Scientist: The surface our nanobody covers is mostly helical, with a few loop residues and a mix of charged and hydrophobic side chains. It belongs to a DUF86 domain-containing protein from Aeromonadaceae.

The target sequence is: MWELDYVHPQQGTTSIDNNGYLSAQQEHLDQCELDLAELQRRLSQAPWSRFEQRAAERTLQLLIKSCIGIAKQWSKQVTGKASNEALTAFNRLTDRQLIQVQIPWRKVVGLRNALVHDYLEVDTDIIRDVIASNYHQPLLEFARQGLIALGSVRSEASQ

The starting binder is: QVQLVESGGGLVQAGGSLRLSCAVSGRTSSILATGWFRQAPGKEREFVATIGRVLDMTLYADSVKGRFTISRDTAKNMVFLQMNSLKIEDTALYYCAVKVGYRGVDAIYEESMNYWGQGTQVTVSS

The two are predicted to dock like this:
């Protein structure tokens, strides 16, 4: 569903409409975390139903989308350069030593693209394996780190 | 049935590096994740790192993030733990372990692992 009006700071501005954006993203991440934890718990007991499989796919897709959006905003604030490409944003954060090279972002973005464009060709084992092995947790951690950084940069610049 | 053999442990000075290896054999196609755990004298065994079969995604204990790197060579059925900037606190018996299947996976630590190696000792001296 469409959500809150999203306002990015322009190049060279420190004034952003972060309160609505940050709050909405935090609530979204909390919901993703709860849903994925429940899906993991259910998987530990029995194979997912078709509904559970679709919920997992959609929730992971949305979580990855949040990671990409946050990376683009965070990298723009620290470099001054906007990027339309997710991998460029992650690379800029890595180059600034703001994140570690522990998440294979090329593969993660690739998974999201496949889920959006070719969902019938996505290996259903991939989603179950990601959640069964807790690999959604590093994604949540990155997204929350990025939201904290976005709030901190805005606060310092607004002094 | 899966068998695991660790190697590469030894004595190293603080600040130094070691690379542990885990040779994996048997029915490797069912392995969901491979990980490293460690047990210091008098302490419970603790999680260090895992690498999953999909996407090569990794998890690390907070105490080793930035210093340790887990990796895999699928062609050789090997999993590695590169340990840099070693501290005296890293002294432990290091175990390789694998998780197969989805039963019990909401426990991401020791109880979720199905097969274990015998361990390789890492000793970090001042």
């Amino acid at each position: 569903m469409w959500e809150l009006d999203y306002v990015h700071p322009q190049q060279g501005t420190t004034s952003i409409d972060n309160n609505g954006y940050l709050s909405a993203q935090q609530e979204h991440l909390d919901q993703c975390e709860l849903d994925l934890a429940e899906l993991q718990r259910r998987l530990s007991q029995a194979p997912w139903s078709r509904f559970e499989q679709r919920a997992a796919e959609r929730t992971l897709q949305l979580l990855i989308k949040s990671c990409i959006g946050i990376a683009k905003q965070w990298s723009k604030q620290v470099t001054g350069k906007a990027s339309n490409e997710a991998l460029t944003a992650f690379n800029r954060l890595t180059d600034r030593q703001l994140i570690q090279v522990q998440i294979p972002w090329r593969k993660v973005v690739g998974l999201r693209n496949a889920l959006v464009h070719d969902y019938l060709e996505v290996d259903t084992d991939i989603i179950r394996d990601v959640i069964a092995s807790n690999y959604h947790q590093p994604l949540l951690e990155f997204a929350r780190q990025g939201l904290i950084a976005l709030g901190s940069v805005r606060s310092e610049a607004s002094q | 049935q899966v068998q695991l053999v660790e190697s590469g442990g030894g004595l190293v000075q603080a600040g130094g590096s070691l690379r542990l290896s885990c040779a994996v054999s048997g029915r490797t196609s069912s392995i969901l994740a491979t990980g490293w755990f460690r047990q210091a004298p008098g302490k419970e065994r603790e999680f260090v790192a895992t690498i999953g079969r999909v996407l090569d995604m990794t998890l690390y204990a907070d105490s080793v993030k930035g210093r340790f790197t887990i990796s895999r060579d699928t062609a050789k059925n090997m999993v590695f733990l590169q340990m840099n900037s070693l501290k005296i606190e890293d002294t432990a018996l290091y175990y390789c372990a694998v998780k197969v299947g989805y039963r019990g996976v909401d426990a991401i630590y020791e109880e979720s692992m199905n097969y274990w190696g015998q361990g390789t000792q890492v000793t970090v001296s001042s």

Colleague: Every structure and every verdict on binding here comes from computation, not measurement. Numbering runs sequentially along each chain, without an antibody scheme. Each mutant builds on the best design so far, the reference, and is compared with it.

Scientist: Say we engineer V54R/A107S into the binder. Gain, loss, or no real change in binding?

Colleague: A large predicted loss. In the reference, CDR2's Val54 rests against target Ile126 and Asp129, while CDR3's Ala107 has no lasting contact. The mutant has no reliable modelled pose, so contacts can't tell us which swap is responsible.

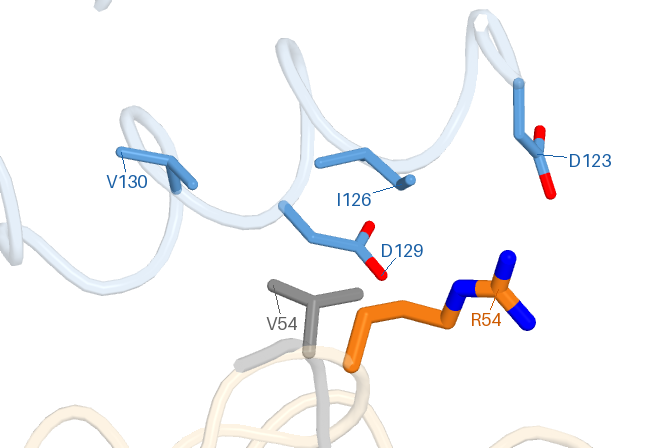
V54R overlaid on the reference pose, with the old side chain gray, the new one orange, and target Asp123, Ile126, Asp129 and Val130 blue. Each close-up shows one of several predicted models, with close polar atoms joined by dashes; the discussion ignores those that don't recur across predictions.

Scientist: Does V54R/V100T leave binding intact?

Colleague: Yes, and it is predicted to improve it, so this becomes the reference. Binder Arg54 keeps valine's packing and adds salt bridges to target Asp123, Asp125 and Asp129, an acidic cluster that suits a long, positive side chain. Binder position 100 has no stable contact before or after. Arginine is the tempting explanation, but neither swap is isolated, and the same arginine fares badly alongside A107S.

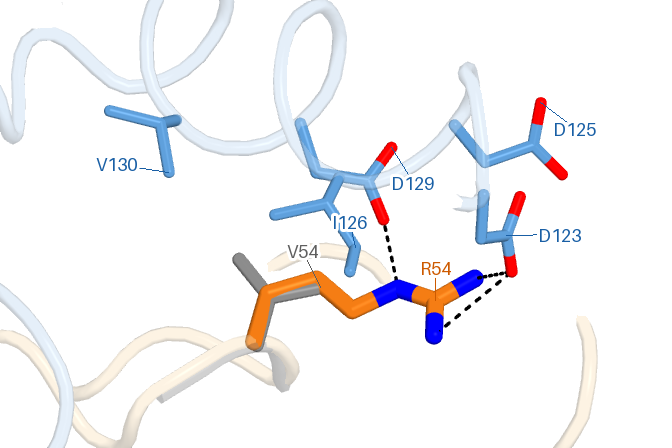
V54R beside target Asp123, Asp125, Ile126 and Asp129.

Scientist: If the M57S mutant were made, would it lose grip on the target?

Colleague: Yes, its predicted grip would loosen sharply. CDR2's Met57 nestles among target Ile103, Pro104, Tyr135, Pro138 and Leu139. Small, polar serine probably can't fill that hydrophobic patch, and the mutant can't be placed with confidence.

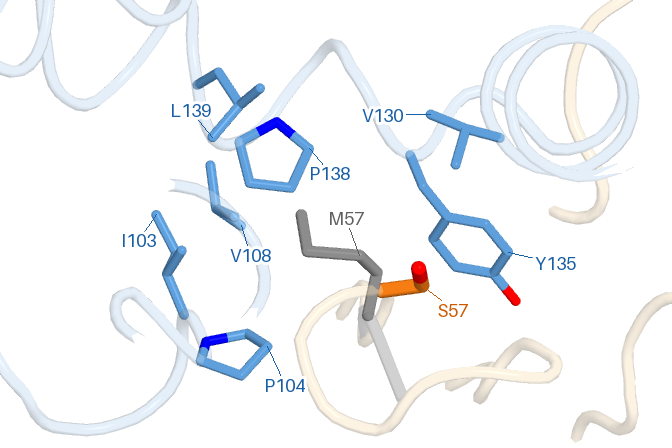
M57S overlaid on the reference pose, among target Ile103, Pro104, Tyr135, Pro138 and Leu139.

Scientist: If the binder carried L32I, would its binding get stronger?

Colleague: Yes, it is expected to, and we keep the swap. CDR1's Leu32 only grazes target Asp129 and Ser133, whereas isoleucine packs against Asp129, perhaps because its branching fits better. Binder Leu55 also gains target Ile126, although the salt bridge to target Asp125 and a hydrogen bond to target Asn134 disappear.

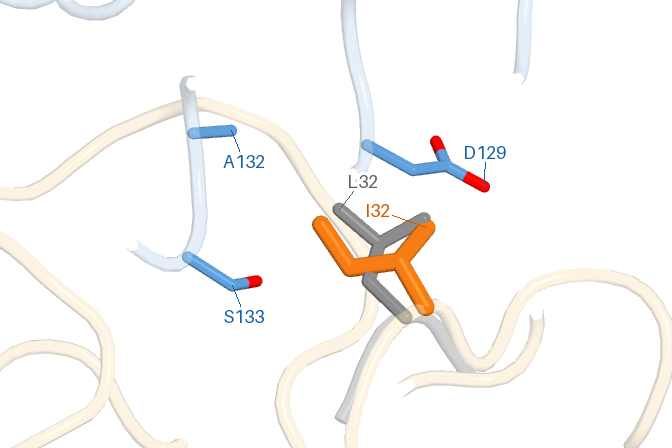
L32I near target Asp129, Ala132 and Ser133.

Scientist: Is the binder worse than the reference after Y102F/R103E?

Colleague: Yes, it is predicted to bind far worse. CDR3's Tyr102 lies against target Leu43, Arg128 and Ala132 and hydrogen-bonds to Asp129. Phenylalanine keeps the first three but loses Asp129, and binder Arg53 loses its salt bridge there too. Binder position 103 merely brushes target Ser44 either way. This pair alone can't apportion the damage.

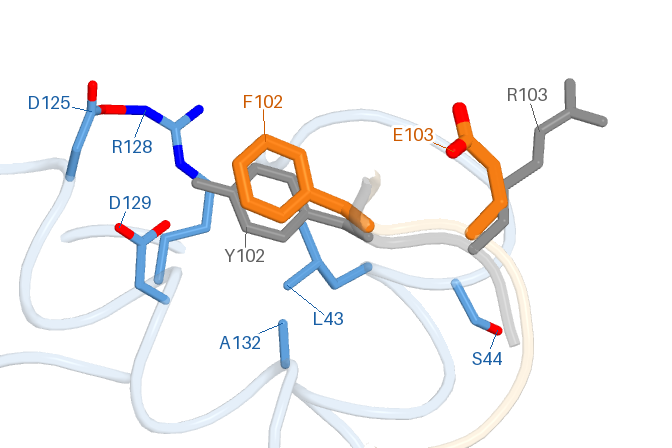
Y102F/R103E with target Leu43, Ser44, Arg128, Asp129 and Ala132.

Scientist: Would T50I/D56L count as an affinity-maturing change?

Colleague: No, it badly erodes predicted affinity. In CDR2, Thr50 hydrogen-bonds to target Tyr135, and Asp56 forms a salt bridge with target Lys107. Hydrophobic replacements can supply neither interaction, which may explain the result, though no trustworthy pose emerges to check.

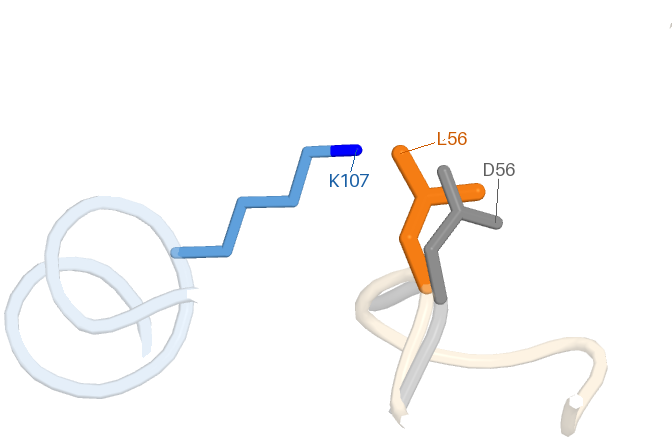
D56L overlaid on the reference pose, beside target Lys107.

Scientist: Say we put in V105P. Gain, loss, or no real change?

Colleague: No real change in predicted binding, so the reference stands. Neither valine nor proline holds a steady contact from this CDR3 position, which probably explains the tolerance. Binder Asp106 picks up target Ser133, without evident benefit.

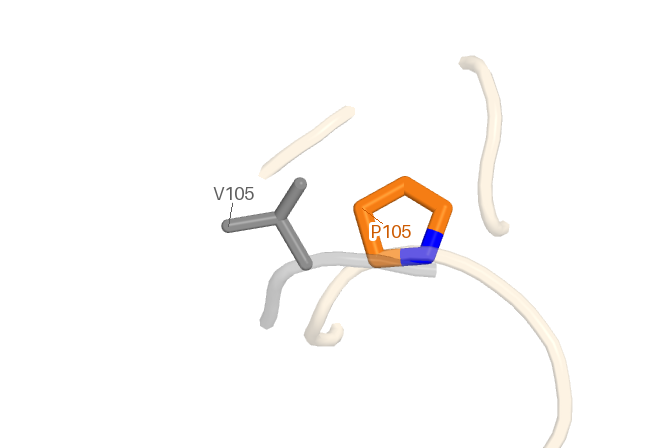
V105P, with no target residue close enough to draw.

Scientist: Does L55E/T58F leave binding intact?

Colleague: No, it severely impairs computed binding and leaves the pose uncertain. Binder Leu55 leans on target Lys107 and Ile126, while binder Thr58 skims target Gln102, Tyr135 and Pro138. A charge might spoil the first site, or a bulky ring might crowd the second.

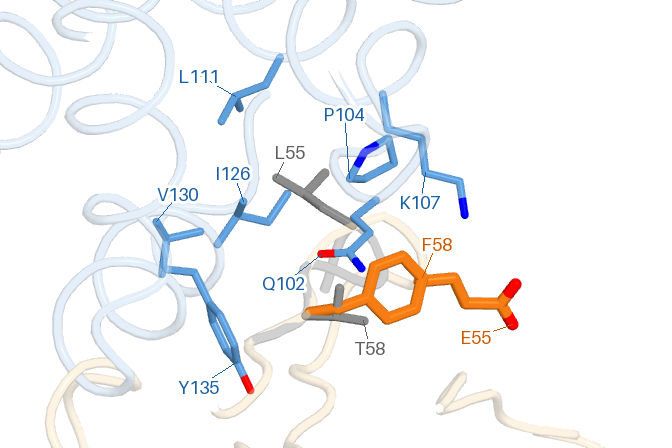
L55E/T58F overlaid on the reference pose, with target Gln102, Lys107, Ile126 and Tyr135.

Scientist: Would a Y102V mutant lose its grip?

Colleague: Yes, its modelled grip would loosen greatly. Valine still reaches target Leu43, Arg128 and Ala132, but loses tyrosine's packing and hydrogen bond with Asp129. Binder Ala107 also lets go of target Ser133. Hydrophobic contact alone seems insufficient here, even with the salt bridge to target Asp125 restored.

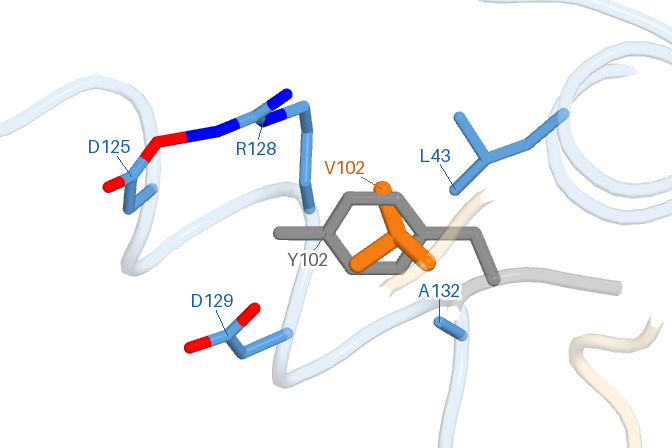
Y102V facing target Leu43, Arg128, Asp129 and Ala132.

Scientist: With T50L/V105H, would binding get stronger?

Colleague: No, it is expected to weaken a great deal. Binder Leu50 trades threonine's hydrogen bond to target Tyr135 for packing against Ser133, and binder Ile51 loses its backbone bond to that tyrosine. Binder His105 gains only a glancing contact with target Ser44. I suspect the lost bonds, but the swaps aren't separated.

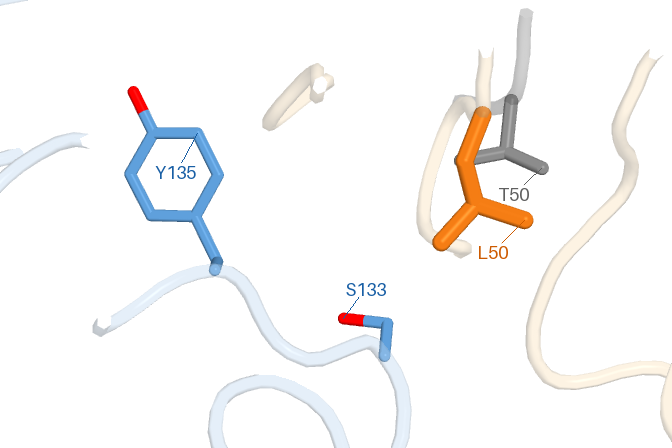
T50L beside target Ser133 and Tyr135.

Scientist: Does L59F make a worse binder than the reference?

Colleague: Yes, a much worse one by prediction. CDR2's Leu59 covers target Asn134, Tyr135 and Pro138, and phenylalanine retains only the last two. The rigid ring may fit poorly, but that modest contact change doesn't explain so large a drop.

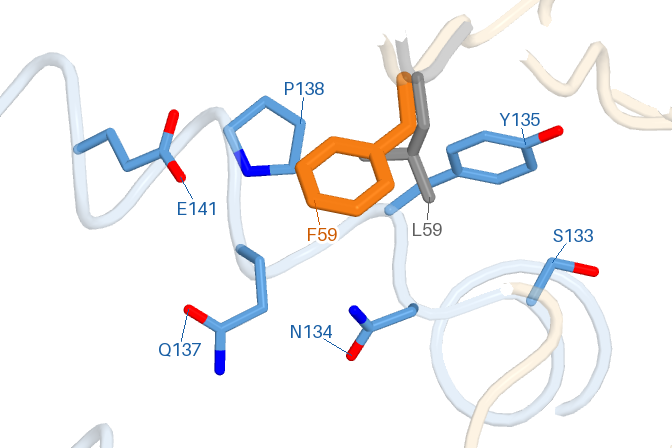
L59F near target Asn134, Tyr135 and Pro138.

Scientist: Would Y102F alone mature affinity?

Colleague: No, it erodes predicted affinity. Removing the hydroxyl removes the hydrogen bond to target Asp129, and binder Arg53 again loses its salt bridge there, while the ring keeps its other partners. The hydroxyl therefore seems to matter. The loss is smaller than with Y102F/R103E, suggesting that R103E adds harm in that pair.

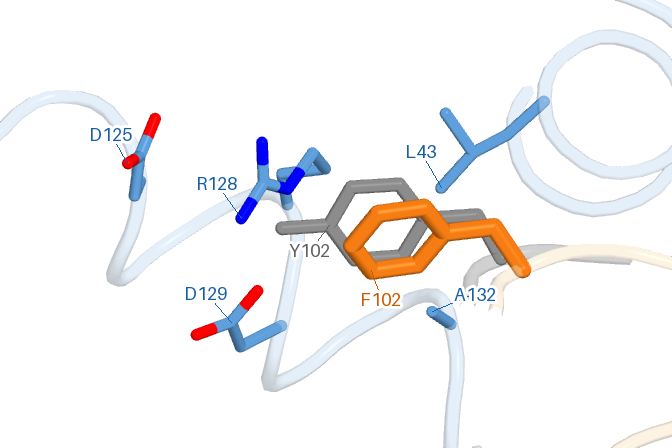
Y102F with target Leu43, Arg128, Asp129 and Ala132.

Scientist: Say we introduce G52W/L59N. Gain, loss, or little change?

Colleague: A large computed loss, and the pose shifts. Binder Gly52 normally bonds to target Tyr135 through its backbone, whereas tryptophan presses against target Asp129, Ala132 and Ser133. Binder Thr50 and Ile51 lose their bonds to that tyrosine too. Binder Asn59 gives up leucine's packing and just grazes target Ser133. Either swap could be unseating CDR2.

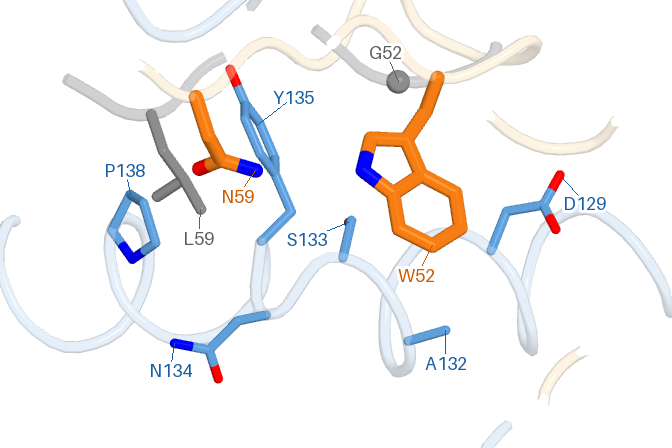
G52W/L59N among target Asp129, Ala132, Ser133, Tyr135 and Pro138.

Scientist: Is binding intact after I32V/D106I?

Colleague: No, it is predicted to suffer heavily. Binder Val32 still meets target Asp129, and binder Ile106 keeps aspartate's contact with target Asn134 while adding Gln40. These contacts don't account for the loss.

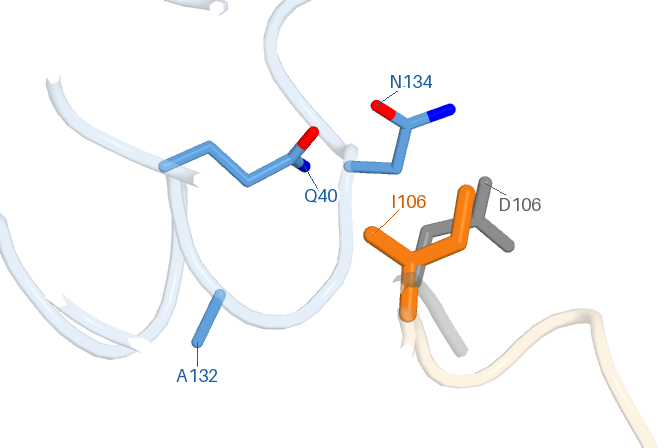
D106I near target Gln40, Ala132 and Asn134.

Scientist: Would T50G/R103H loosen the binder's grip?

Colleague: Yes, drastically in the prediction, with no dependable pose. Glycine lacks the hydroxyl that binder Thr50 offers target Tyr135, while binder Arg103 has only a faint contact with target Ser44 to lose. Isoleucine, leucine and glycine all remove that hydroxyl, a plausible common cause, though each comes with another swap.

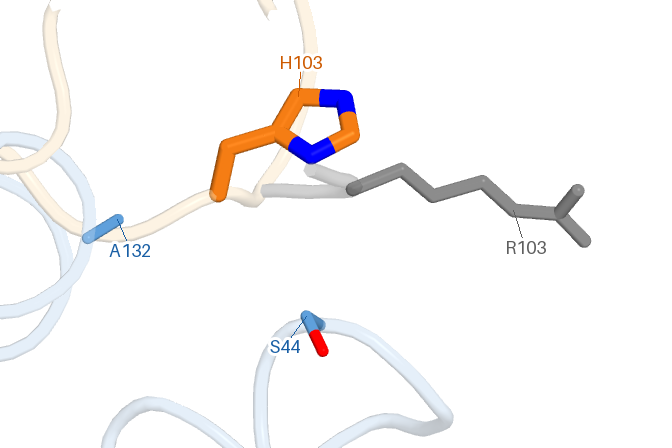
R103H overlaid on the reference pose, near target Ser44 and Ala132.

Scientist: If the binder carried A33S/V105P, would it bind more strongly?

Colleague: Yes, it is predicted to, and both swaps enter the reference. CDR1's Ala33 hardly reaches target Ser133 and Tyr135, whereas serine packs against Tyr135 and hydrogen-bonds to it. Binder Pro105 only skims target Gln40 and Ala132. Since V105P alone changes little, serine probably supplies the gain, though the two could cooperate.

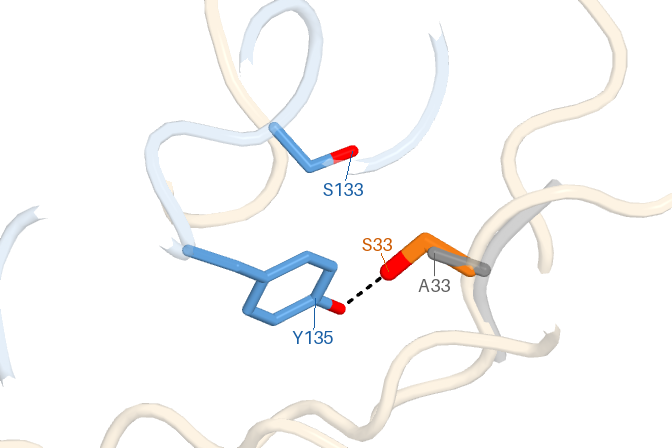
A33S beside target Ser133 and Tyr135.

Scientist: Is T34S/R103S a worse binder than this reference?

Colleague: Yes, its predicted binding is far worse, and its placement is unreliable. Binder Thr34 has no persistent target contact, but binder Arg103 now lies against target Gln45 and bonds to its backbone. Serine may be too short to do that, or T34S may disturb the nanobody itself.

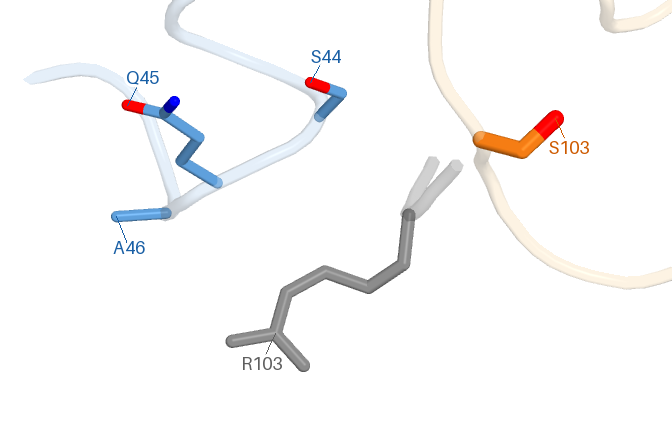
R103S overlaid on the reference pose, with target Ser44, Gln45 and Ala46.

Scientist: Which design comes out best overall?

Colleague: The one carrying L32I/A33S/V54R/V100T/V105P. It is predicted to bind far better than the start, with a confidently modelled interface. Its sequence is: QVQLVESGGGLVQAGGSLRLSCAVSGRTSSIISTGWFRQAPGKEREFVATIGRRLDMTLYADSVKGRFTISRDTAKNMVFLQMNSLKIEDTALYYCAVKTGYRGPDAIYEESMNYWGQGTQVTVSS

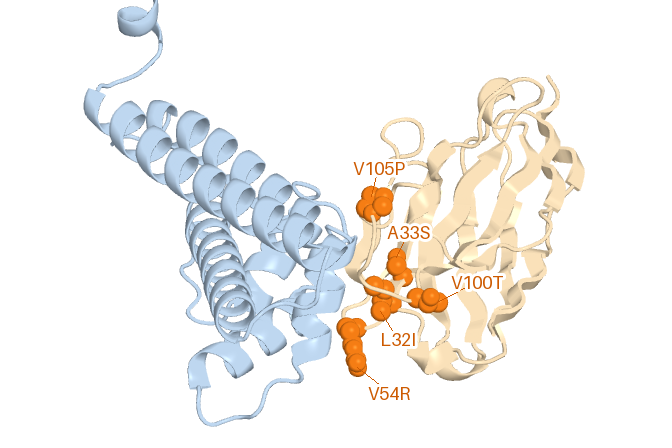
The whole final complex, with the target pale blue, the binder pale orange, and side chains that differ from the start as orange spheres.

Scientist: So what does this target want from a binder?

Colleague: The predictions favor a binder organized around target Tyr135 and Asp129. The tyrosine takes hydrogen bonds from small hydroxyl side chains, binder Ser33 and Thr50, and from the backbone of binder Ile51 and Gly52. Beside them, binder Met57 and Leu59 provide nonaromatic hydrophobic packing.

Around the aspartate, the favored design uses binder Ile32 for packing, Tyr102 for both its ring and its hydroxyl, and Arg53 and Arg54 for positive charge. Further out, binder Asp56 and Lys65 pair with target Lys107 and Glu141, binder Leu55 covers target Ile126, and binder Arg103 reaches target Gln45.

On the binder, the predictions argue against serine at 57, phenylalanine at 59 and losing the hydroxyl at 102. Less certainly, because those swaps come in pairs, they also discourage bulk at 52 and replacing Thr50 or Arg103.